# Substitutions in a nanobody against a Fido domain-containing protein

The target is a Fido domain-containing protein from Candidatus Woesearchaeota archaeon.

Target sequence: MFIEKDVINLNKLFSNGIIRNKGSLSFALSSIKNKGSLEQLSYLARAVITDHVFEDGNKRTAAVLIIAYFTEFEIGFDKERITKAVLDIAAKNITNIAKIRRMIKNVIR

Starting nanobody, numbered sequentially rather than by an antibody scheme: DVQLQASGGGSVQAGGSLRLSCVASQNVSSFVIVGWYRQVPGSQRERVALIFPEKPTYAGSVEGRFTISRDNAKNSIYLQMNNLKPEDSAVYYCRAVSFNLYWGQGTQVTVSS

Predicted complex (target, then binder):
């Protein structure tokens, strides 16, 4: 299960790990308890992409988060579709968890 | 581009030990997942051990016998394999994952009865 340190460490791959919106990160982390992998990804993706949890590197952090989850659970995916989903969520400012979940599910092969 | 070079394979009697090493051409701390997979000819690669993001996990068949570790200072990923069994014989591949996914070349492990 992800904790705050884990999400910060993902952002540090691309940026400085500085949190701009701690409330949204805390809410997402509390919301993923006892959830399936797609639901967990949906809450974290919303926090990182839509709520801009980090000062910088939010989209790249979200993309790597999705890649890491699918790799961990041995789920096949299309990396180009991950990129498109992340960009679409950001551009359309999507906040609905069920819609984000459907968009993430559509990257599966 | 990242290169992963696996080494440390060899032949050993059942009950023996081997230590696999994988050296990355770039900073190992930049990967969200590092791990080891293995493959027997004619089968798909199977997961042996992963670190994600900081927590190791193991296939049930190797838990308690194998230990994965990462040394960021040496840009290296290790697999300590103890109490080896003939069914552990395979080509072992290291893997690193960030935005891109990388495989090493593989190193052969052969365990005789």
């Amino acid at each position: 299960m992800f904790i705050e340190k884990d999400v910060i460490n993902l952002n540090k791959l691309f940026s400085n790990g500085i949190i701009r919106n701690k409330g949204s990160l805390s809410f997402a982390l509390s919301s993923i308890k006892n959830k399936g992998s797609l639901e967990q990804l949906s809450y974290l993706a919303r926090a990182v992409i839509t709520d801009h949890v980090f000062e910088d590197g939010n989209k790249r952090t979200a993309a790597v988060l999705i890649i890491a989850y699918f790799t961990e659970f041995e789920i096949g995916f299309d990396k180009e579709r991950i990129t498109k989903a992340v960009l679409d969520i950001a551009a359309k400012n999507i906040t609905n968890i069920a819609k984000i979940r459907r968009m993430i599910k559509n990257v599966i092969r | 581009d990242v290169q992963l070079q696996a080494s440390g394979g060899g032949s050993v009697q059942a009950g023996g030990s081997l230590r696999l090493s994988c050296v990355a051409s770039q900073n190992v701390s930049s990967f969200v997942i590092v791990g080891w997979y293995r493959q027997v000819p004619g089968s798909q690669r199977e997961r042996v051990a992963l670190i994600f993001p900081e927590k190791p996990t193991y296939a049930g068949s190797v838990e308690g016998r194998f230990t994965i570790s990462r040394d960021n200072a040496k840009n290296s990923i290790y697999l300590q394999m103890n109490n080896l069994k003939p069914e552990d014989s395979a080509v072992y591949y290291c893997r690193a994952v960030s935005f891109n996914l990388y495989w090493g070349q593989g190193t052969q492990v052969t365990v005789s009865s």

All structures and binding outcomes here are computed predictions, and none comes from an assay.

## CDR1, CDR2 and the target's helices

Step 1 is p.Leu50Val in CDR2, where the nanobody's leucine only grazes target Glu72. Predicted binding after the substitution is weaker. The variant has no reliable pose, and so faint a contact hardly explains the loss. The starting design remains the incumbent, meaning the best design so far.

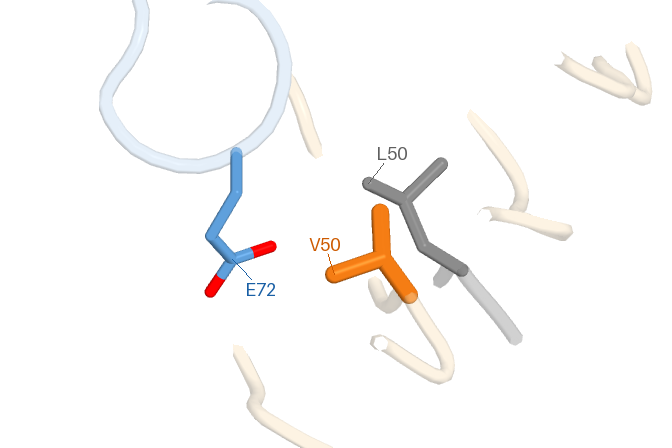
Close-up of p.Leu50Val, with the old side chain in gray, the new one in orange and target Glu72 in blue. Each close-up shows one of several predicted models, with close polar atoms joined by dashes; the discussion ignores those that don't recur across predictions.

Step 2, p.Val32Tyr, changes a CDR1 valine that rests against target Leu10, Val64 and Ala68. The variant is predicted to perform far worse than the incumbent. It cannot be placed on the target with confidence, probably because this hydrophobic patch has no room for an aromatic ring.

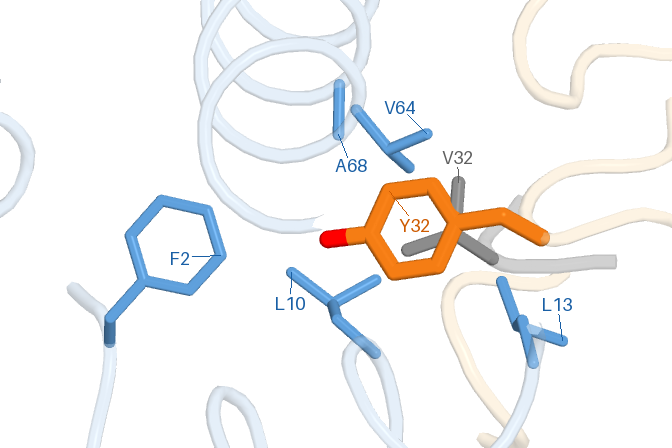
The p.Val32Tyr site among target Phe2, Leu10, Leu13, Val64 and Ala68.

Step 3, p.Val32Ala, changes the same valine on the same patch. With it applied, contact with the target should strengthen, and this design becomes the incumbent. Ala32 only brushes target Leu10, Leu13, Val64 and Ala68, but binder Phe52 gains packing against target Leu10, and binder Pro53 against target Asn9. In exchange, binder Arg47 loses its salt bridge to target Glu74, and binder Phe99 its packing against target Ala63 and Val64. The smaller side chain may let CDR2 settle closer.

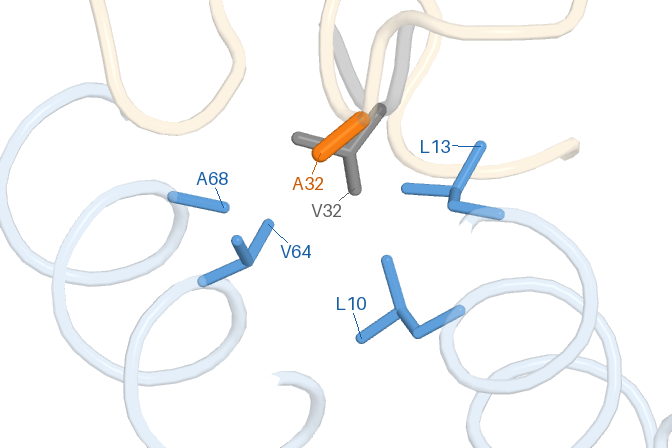
The p.Val32Ala site with target Leu10, Leu13, Val64 and Ala68.

Step 4 is p.Phe52Leu/p.Glu54Asp/p.Lys55Arg, all in CDR2. Phe52 lies against target Phe2, Leu10, Ala68 and Glu72, while Glu54 and Lys55 skim target Asn9 and Met1, respectively. Computed binding afterwards is stronger, and all three substitutions are carried forward. Leu52 keeps the packing against target Glu72, Asp54 hydrogen-bonds to target Asn9, and Arg55 forms a salt bridge with target Asp6. Binder Arg47 also regains its bridge to target Glu74. The polar gains plausibly outweigh the lost aromatic packing, though no single substitution can be credited.

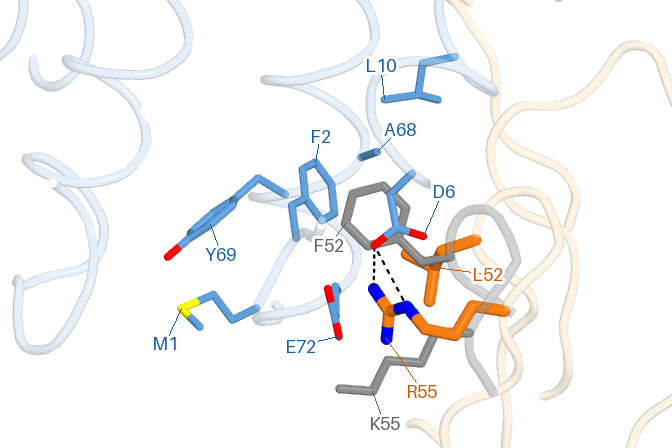
The p.Phe52Leu/p.Lys55Arg sites with nearby target residues, including Phe2, Asp6 and Glu72.

## The CDR2 polar contacts and neighboring loops

Step 5 is p.Asp54Tyr/p.Arg55Lys/p.Leu101Tyr. Asp54 and Arg55 bond to target Asn9 and Asp6, and Leu101 in CDR3 leans on target Phe77. This variant is expected to fare far worse than the incumbent. Tyr54 spreads over target Met1, Phe2, Asp6 and Glu72, hydrogen-bonding to the glutamate, while Lys55 makes no salt bridge. Tyr101 meets target Phe77 and Lys79, and binder Pro53 trades target Asn9 for Ala68. The added packing apparently cannot compensate for the disrupted polar contacts of CDR2.

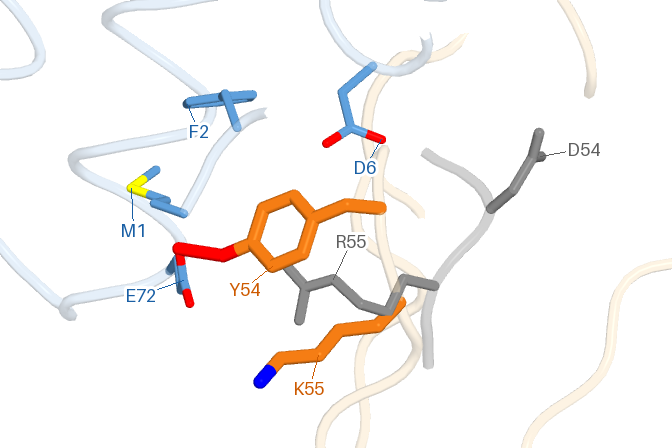
The p.Asp54Tyr/p.Arg55Lys sites with target Met1, Phe2, Asp6 and Glu72, the old binder overlaid on the new pose.

Step 6 is p.Ala32Trp/p.Arg55His/p.Asn100Gln. Ala32 sits lightly by target Leu10, Leu13 and Val64, Arg55 pairs with target Asp6, and Asn100 in CDR3 hydrogen-bonds to target Lys79. With these applied, contact is predicted to weaken greatly. No dependable pose emerges. Crowding by tryptophan would fit the earlier tyrosine result at position 32, but the other two substitutions may also contribute.

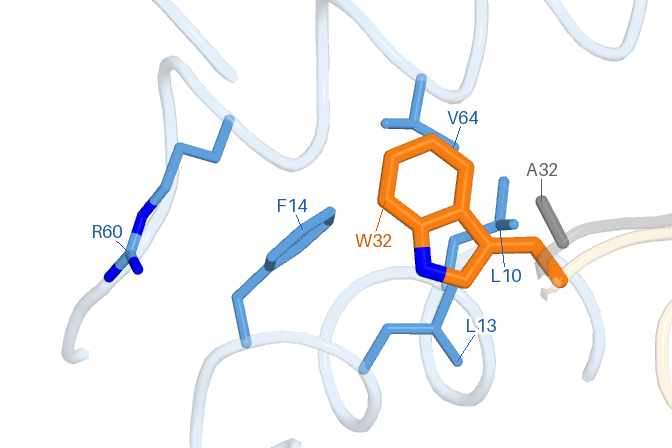
The p.Ala32Trp site, overlaid on the earlier design's pose, with target Leu10, Leu13, Phe14, Arg60 and Val64.

Step 7, p.Ser30Arg, alters a CDR1 serine that just reaches target Leu13. Modelled binding is about the same, so the incumbent stays. Arginine makes the same glancing contact, which suggests a rim position where a long, charged side chain can point into solvent.

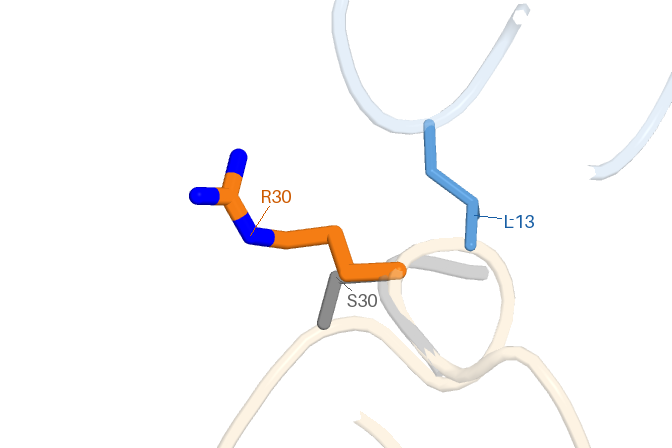
The p.Ser30Arg site beside target Leu13.

## Packing across the three loops

Step 8 is p.Phe99Asp in CDR3. In the incumbent's model, this ring lies against target Ala63, Ile67 and Lys79. The variant is predicted to do worse than the incumbent. Asp99 is left with a backbone hydrogen bond to target Lys79, probably a poor exchange for covering a largely nonpolar surface.

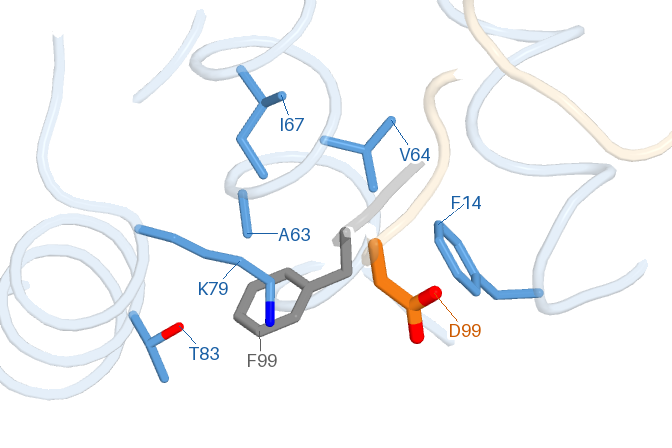
The p.Phe99Asp site with target Phe14, Ala63, Val64, Ile67, Lys79 and Thr83.

Step 9 is p.Ser29Asp/p.Leu52Val/p.Arg55Lys. Ser29 in CDR1 grazes target Leu13, Leu52 rests on target Glu72, and Arg55 bridges to target Asp6. With these changes, contact is expected to weaken sharply. Asp29 remains marginal, Val52 only skims target Phe2, Asp6 and Glu72, and Lys55 has no lasting partner. As in step 5, lysine keeps the charge without keeping the salt bridge, perhaps for want of arginine's reach and broad guanidinium group. Looser packing at position 52 may matter too.

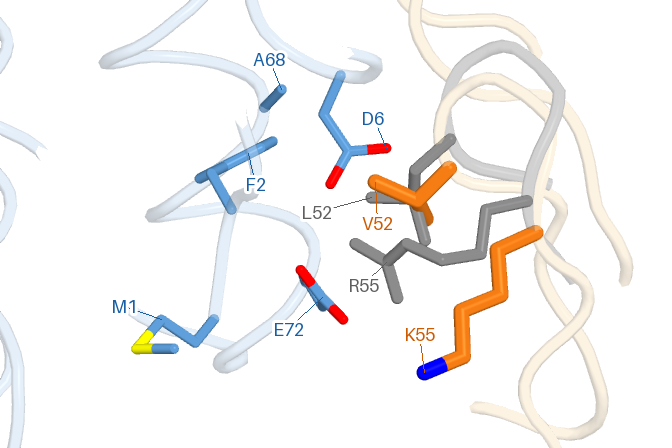
The p.Leu52Val/p.Arg55Lys sites with target Met1, Phe2, Asp6, Ala68 and Glu72.

Step 10 is p.Phe31Ala/p.Ile33Ser/p.Arg55Gly. In CDR1, Phe31 brushes target Leu13 and Ile33 sits against target Ala68 and Thr71, while Arg55 in CDR2 pairs with target Asp6. Predicted binding afterwards is far weaker. There is no trustworthy pose to inspect. Removing hydrophobic bulk and a salt bridge together is a likely cause, but their shares cannot be separated.

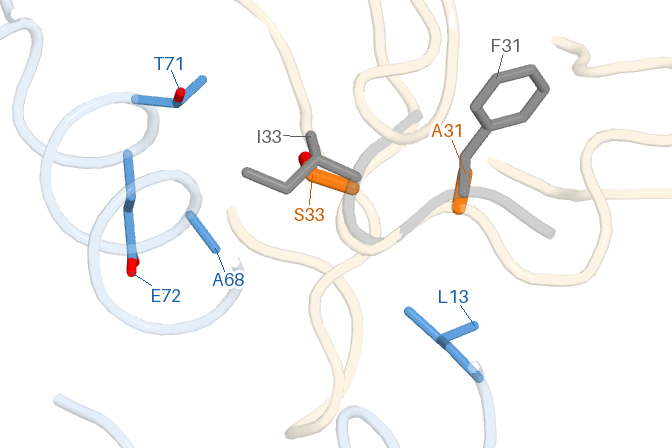
The p.Phe31Ala/p.Ile33Ser sites, overlaid on the earlier design's pose, with target Leu13, Ala68, Thr71 and Glu72.

Step 11, p.Phe99Tyr, adds a hydroxyl to the ring lying on target Ala63, Ile67 and Lys79. The variant is computed to perform on par with the incumbent and is not kept. Tyr99 preserves that packing and adds a hydrogen bond to target Thr83. The bond may only repay the cost of stripping water from the hydroxyl.

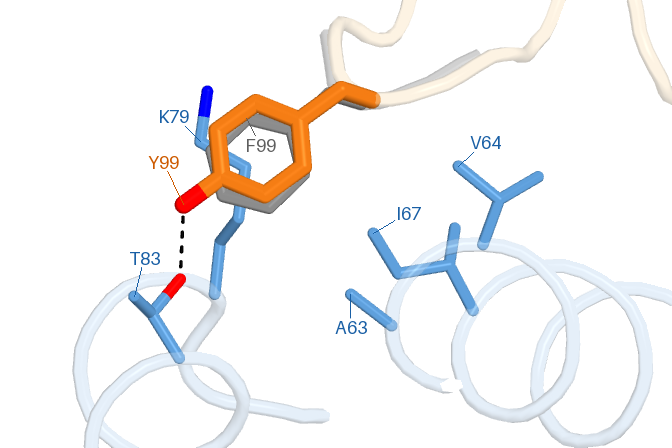
The p.Phe99Tyr site with target Ala63, Val64, Ile67, Lys79 and Thr83.

Step 12 is p.Leu52Ile/p.Asp54Gly/p.Phe99Val. Leu52 meets target Glu72, Asp54 bonds to target Asn9, and Phe99 covers target Ala63, Ile67 and Lys79. Once these are applied, modelled contact should weaken. Ile52 still meets target Glu72, but Gly54 has no stable contact, binder Pro53 loses target Asn9, and Val99 packs only against target Phe14. Either the loosened hold of CDR2 or valine's short reach could be responsible.

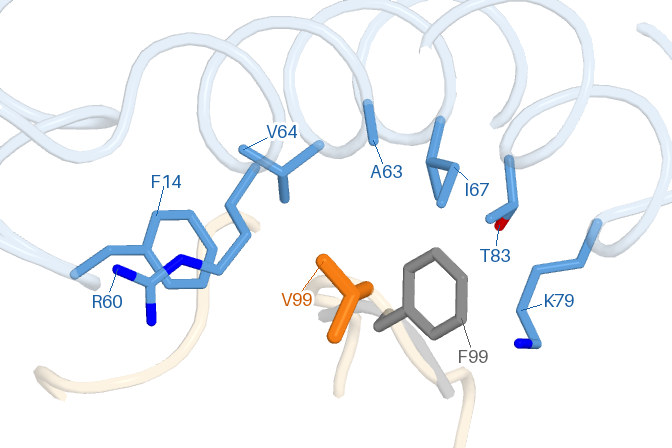
The p.Phe99Val site with surrounding target residues, including Phe14, Ala63, Ile67 and Lys79.

Step 13, p.Phe99Leu, again replaces the ring on target Ala63, Ile67 and Lys79. Predicted binding is stronger, and this becomes the incumbent. Leu99 nestles against target Phe14, Arg60, Ala63 and Val64. Leucine is nonpolar, longer than valine and more pliable than an aromatic side chain, which may let it fit this adjoining patch better.

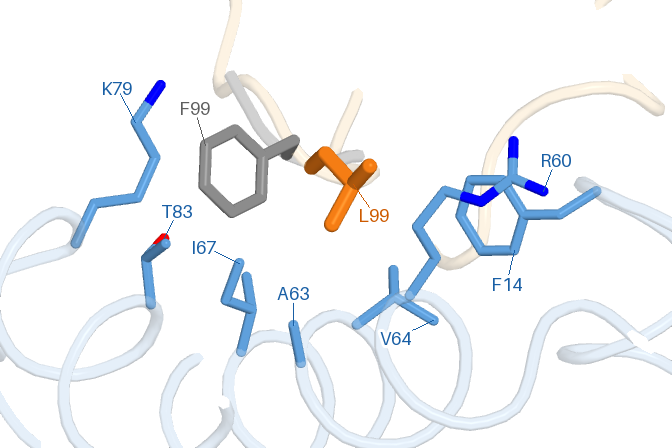
The p.Phe99Leu site with surrounding target residues, including Phe14, Arg60, Ala63 and Val64.

## Target Lys79 and the edges of CDR1

Step 14, p.Asn100Asp, changes the CDR3 residue that hydrogen-bonds to target Lys79. The variant is expected to perform about as well as the incumbent, so asparagine stays. Asp100 forms a salt bridge with the same lysine. If the pair is exposed, water may screen the charges enough to erase any advantage.

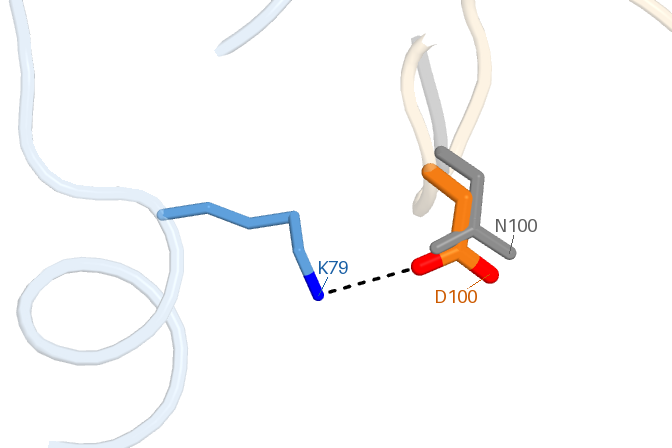
The p.Asn100Asp site beside target Lys79.

Step 15, p.Val34Leu, changes a CDR1 residue with no consistent target contact. With it applied, predicted contact with the target stays essentially unchanged, and valine is retained. Leu34 does not engage the target either, so the nanobody seems simply to accommodate the extra carbon.

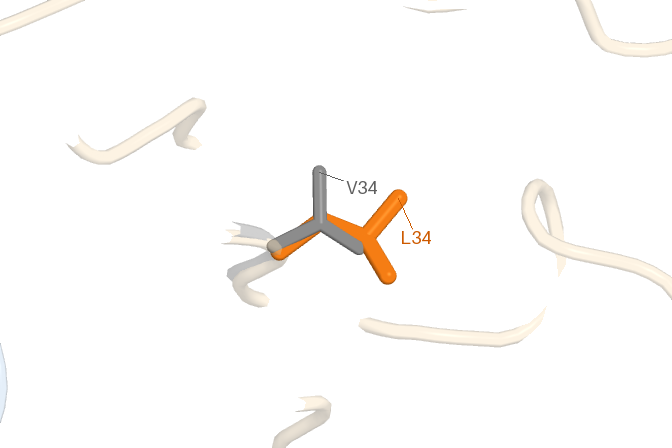
The p.Val34Leu site, with no target residue near enough to draw.

Step 16 is p.Val28Thr/p.Ser30Arg/p.Asn100Asp. Val28 in CDR1 has no regular partner on the target, Ser30 grazes target Leu13, and Asn100 bonds to target Lys79. Computed binding afterwards is about the same, and the incumbent stands. Thr28 stays unengaged, Arg30 remains marginal, and Asp100 again bridges to the lysine, consistent with the neutral results of steps 7 and 14.

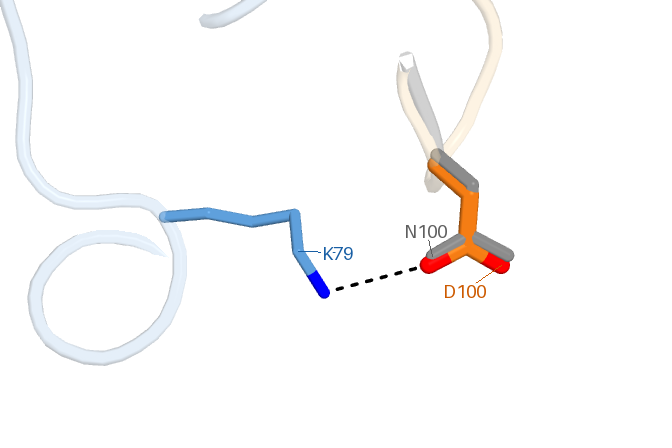
The p.Asn100Asp site in the combined variant, with target Lys79.

## The interface as a whole

The best design overall comes from step 13 and carries p.Val32Ala/p.Phe52Leu/p.Glu54Asp/p.Lys55Arg/p.Phe99Leu. It is predicted to bind far better than the starting nanobody, with a confidently modelled interface.

Final sequence: DVQLQASGGGSVQAGGSLRLSCVASQNVSSFAIVGWYRQVPGSQRERVALILPDRPTYAGSVEGRFTISRDNAKNSIYLQMNNLKPEDSAVYYCRAVSLNLYWGQGTQVTVSS

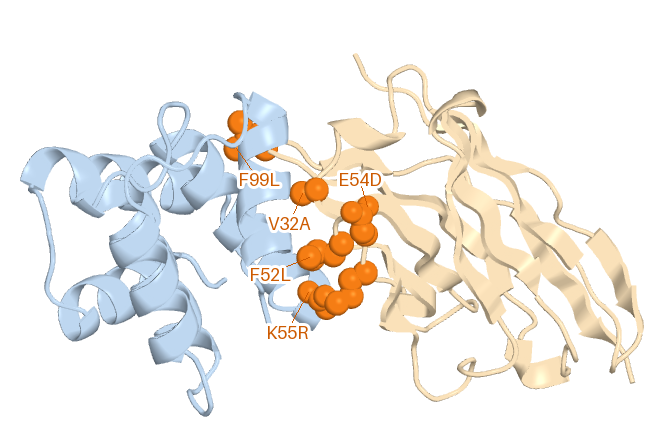
The whole final complex, with the target in pale blue, the binder in pale orange and side chains that differ from the start as orange spheres.

The predictions favor modestly sized nonpolar side chains against this target. Binder position 32 does best with alanine, and Ile33 covers target Ala68 and Thr71. In the final model, binder Leu52 lies against target Phe2, Ala68 and Glu72, and Pro53 against target Asp6 and Asn9. In CDR3, Leu99 fits target Phe14, Arg60, Ala63 and Val64, while Leu101 meets target Phe77.

They also favor matched polar partners around that packing. Binder Asp54 ends up bridging to target Lys5 and hydrogen-bonding to target Asn9, Arg55 pairs with target Asp6 and Glu72, and framework Arg47 pairs with target Glu74. At binder position 100, asparagine and aspartate serve target Lys79 about equally.

The predictions argue against aromatic bulk at binder position 32, aspartate at 99 and valine at 50. Arg55 is worth keeping, since every variant replacing it is predicted to be far worse, although each carries other substitutions too. The changes tried at binder positions 28, 30 and 34 appear tolerated but bring no predicted gain.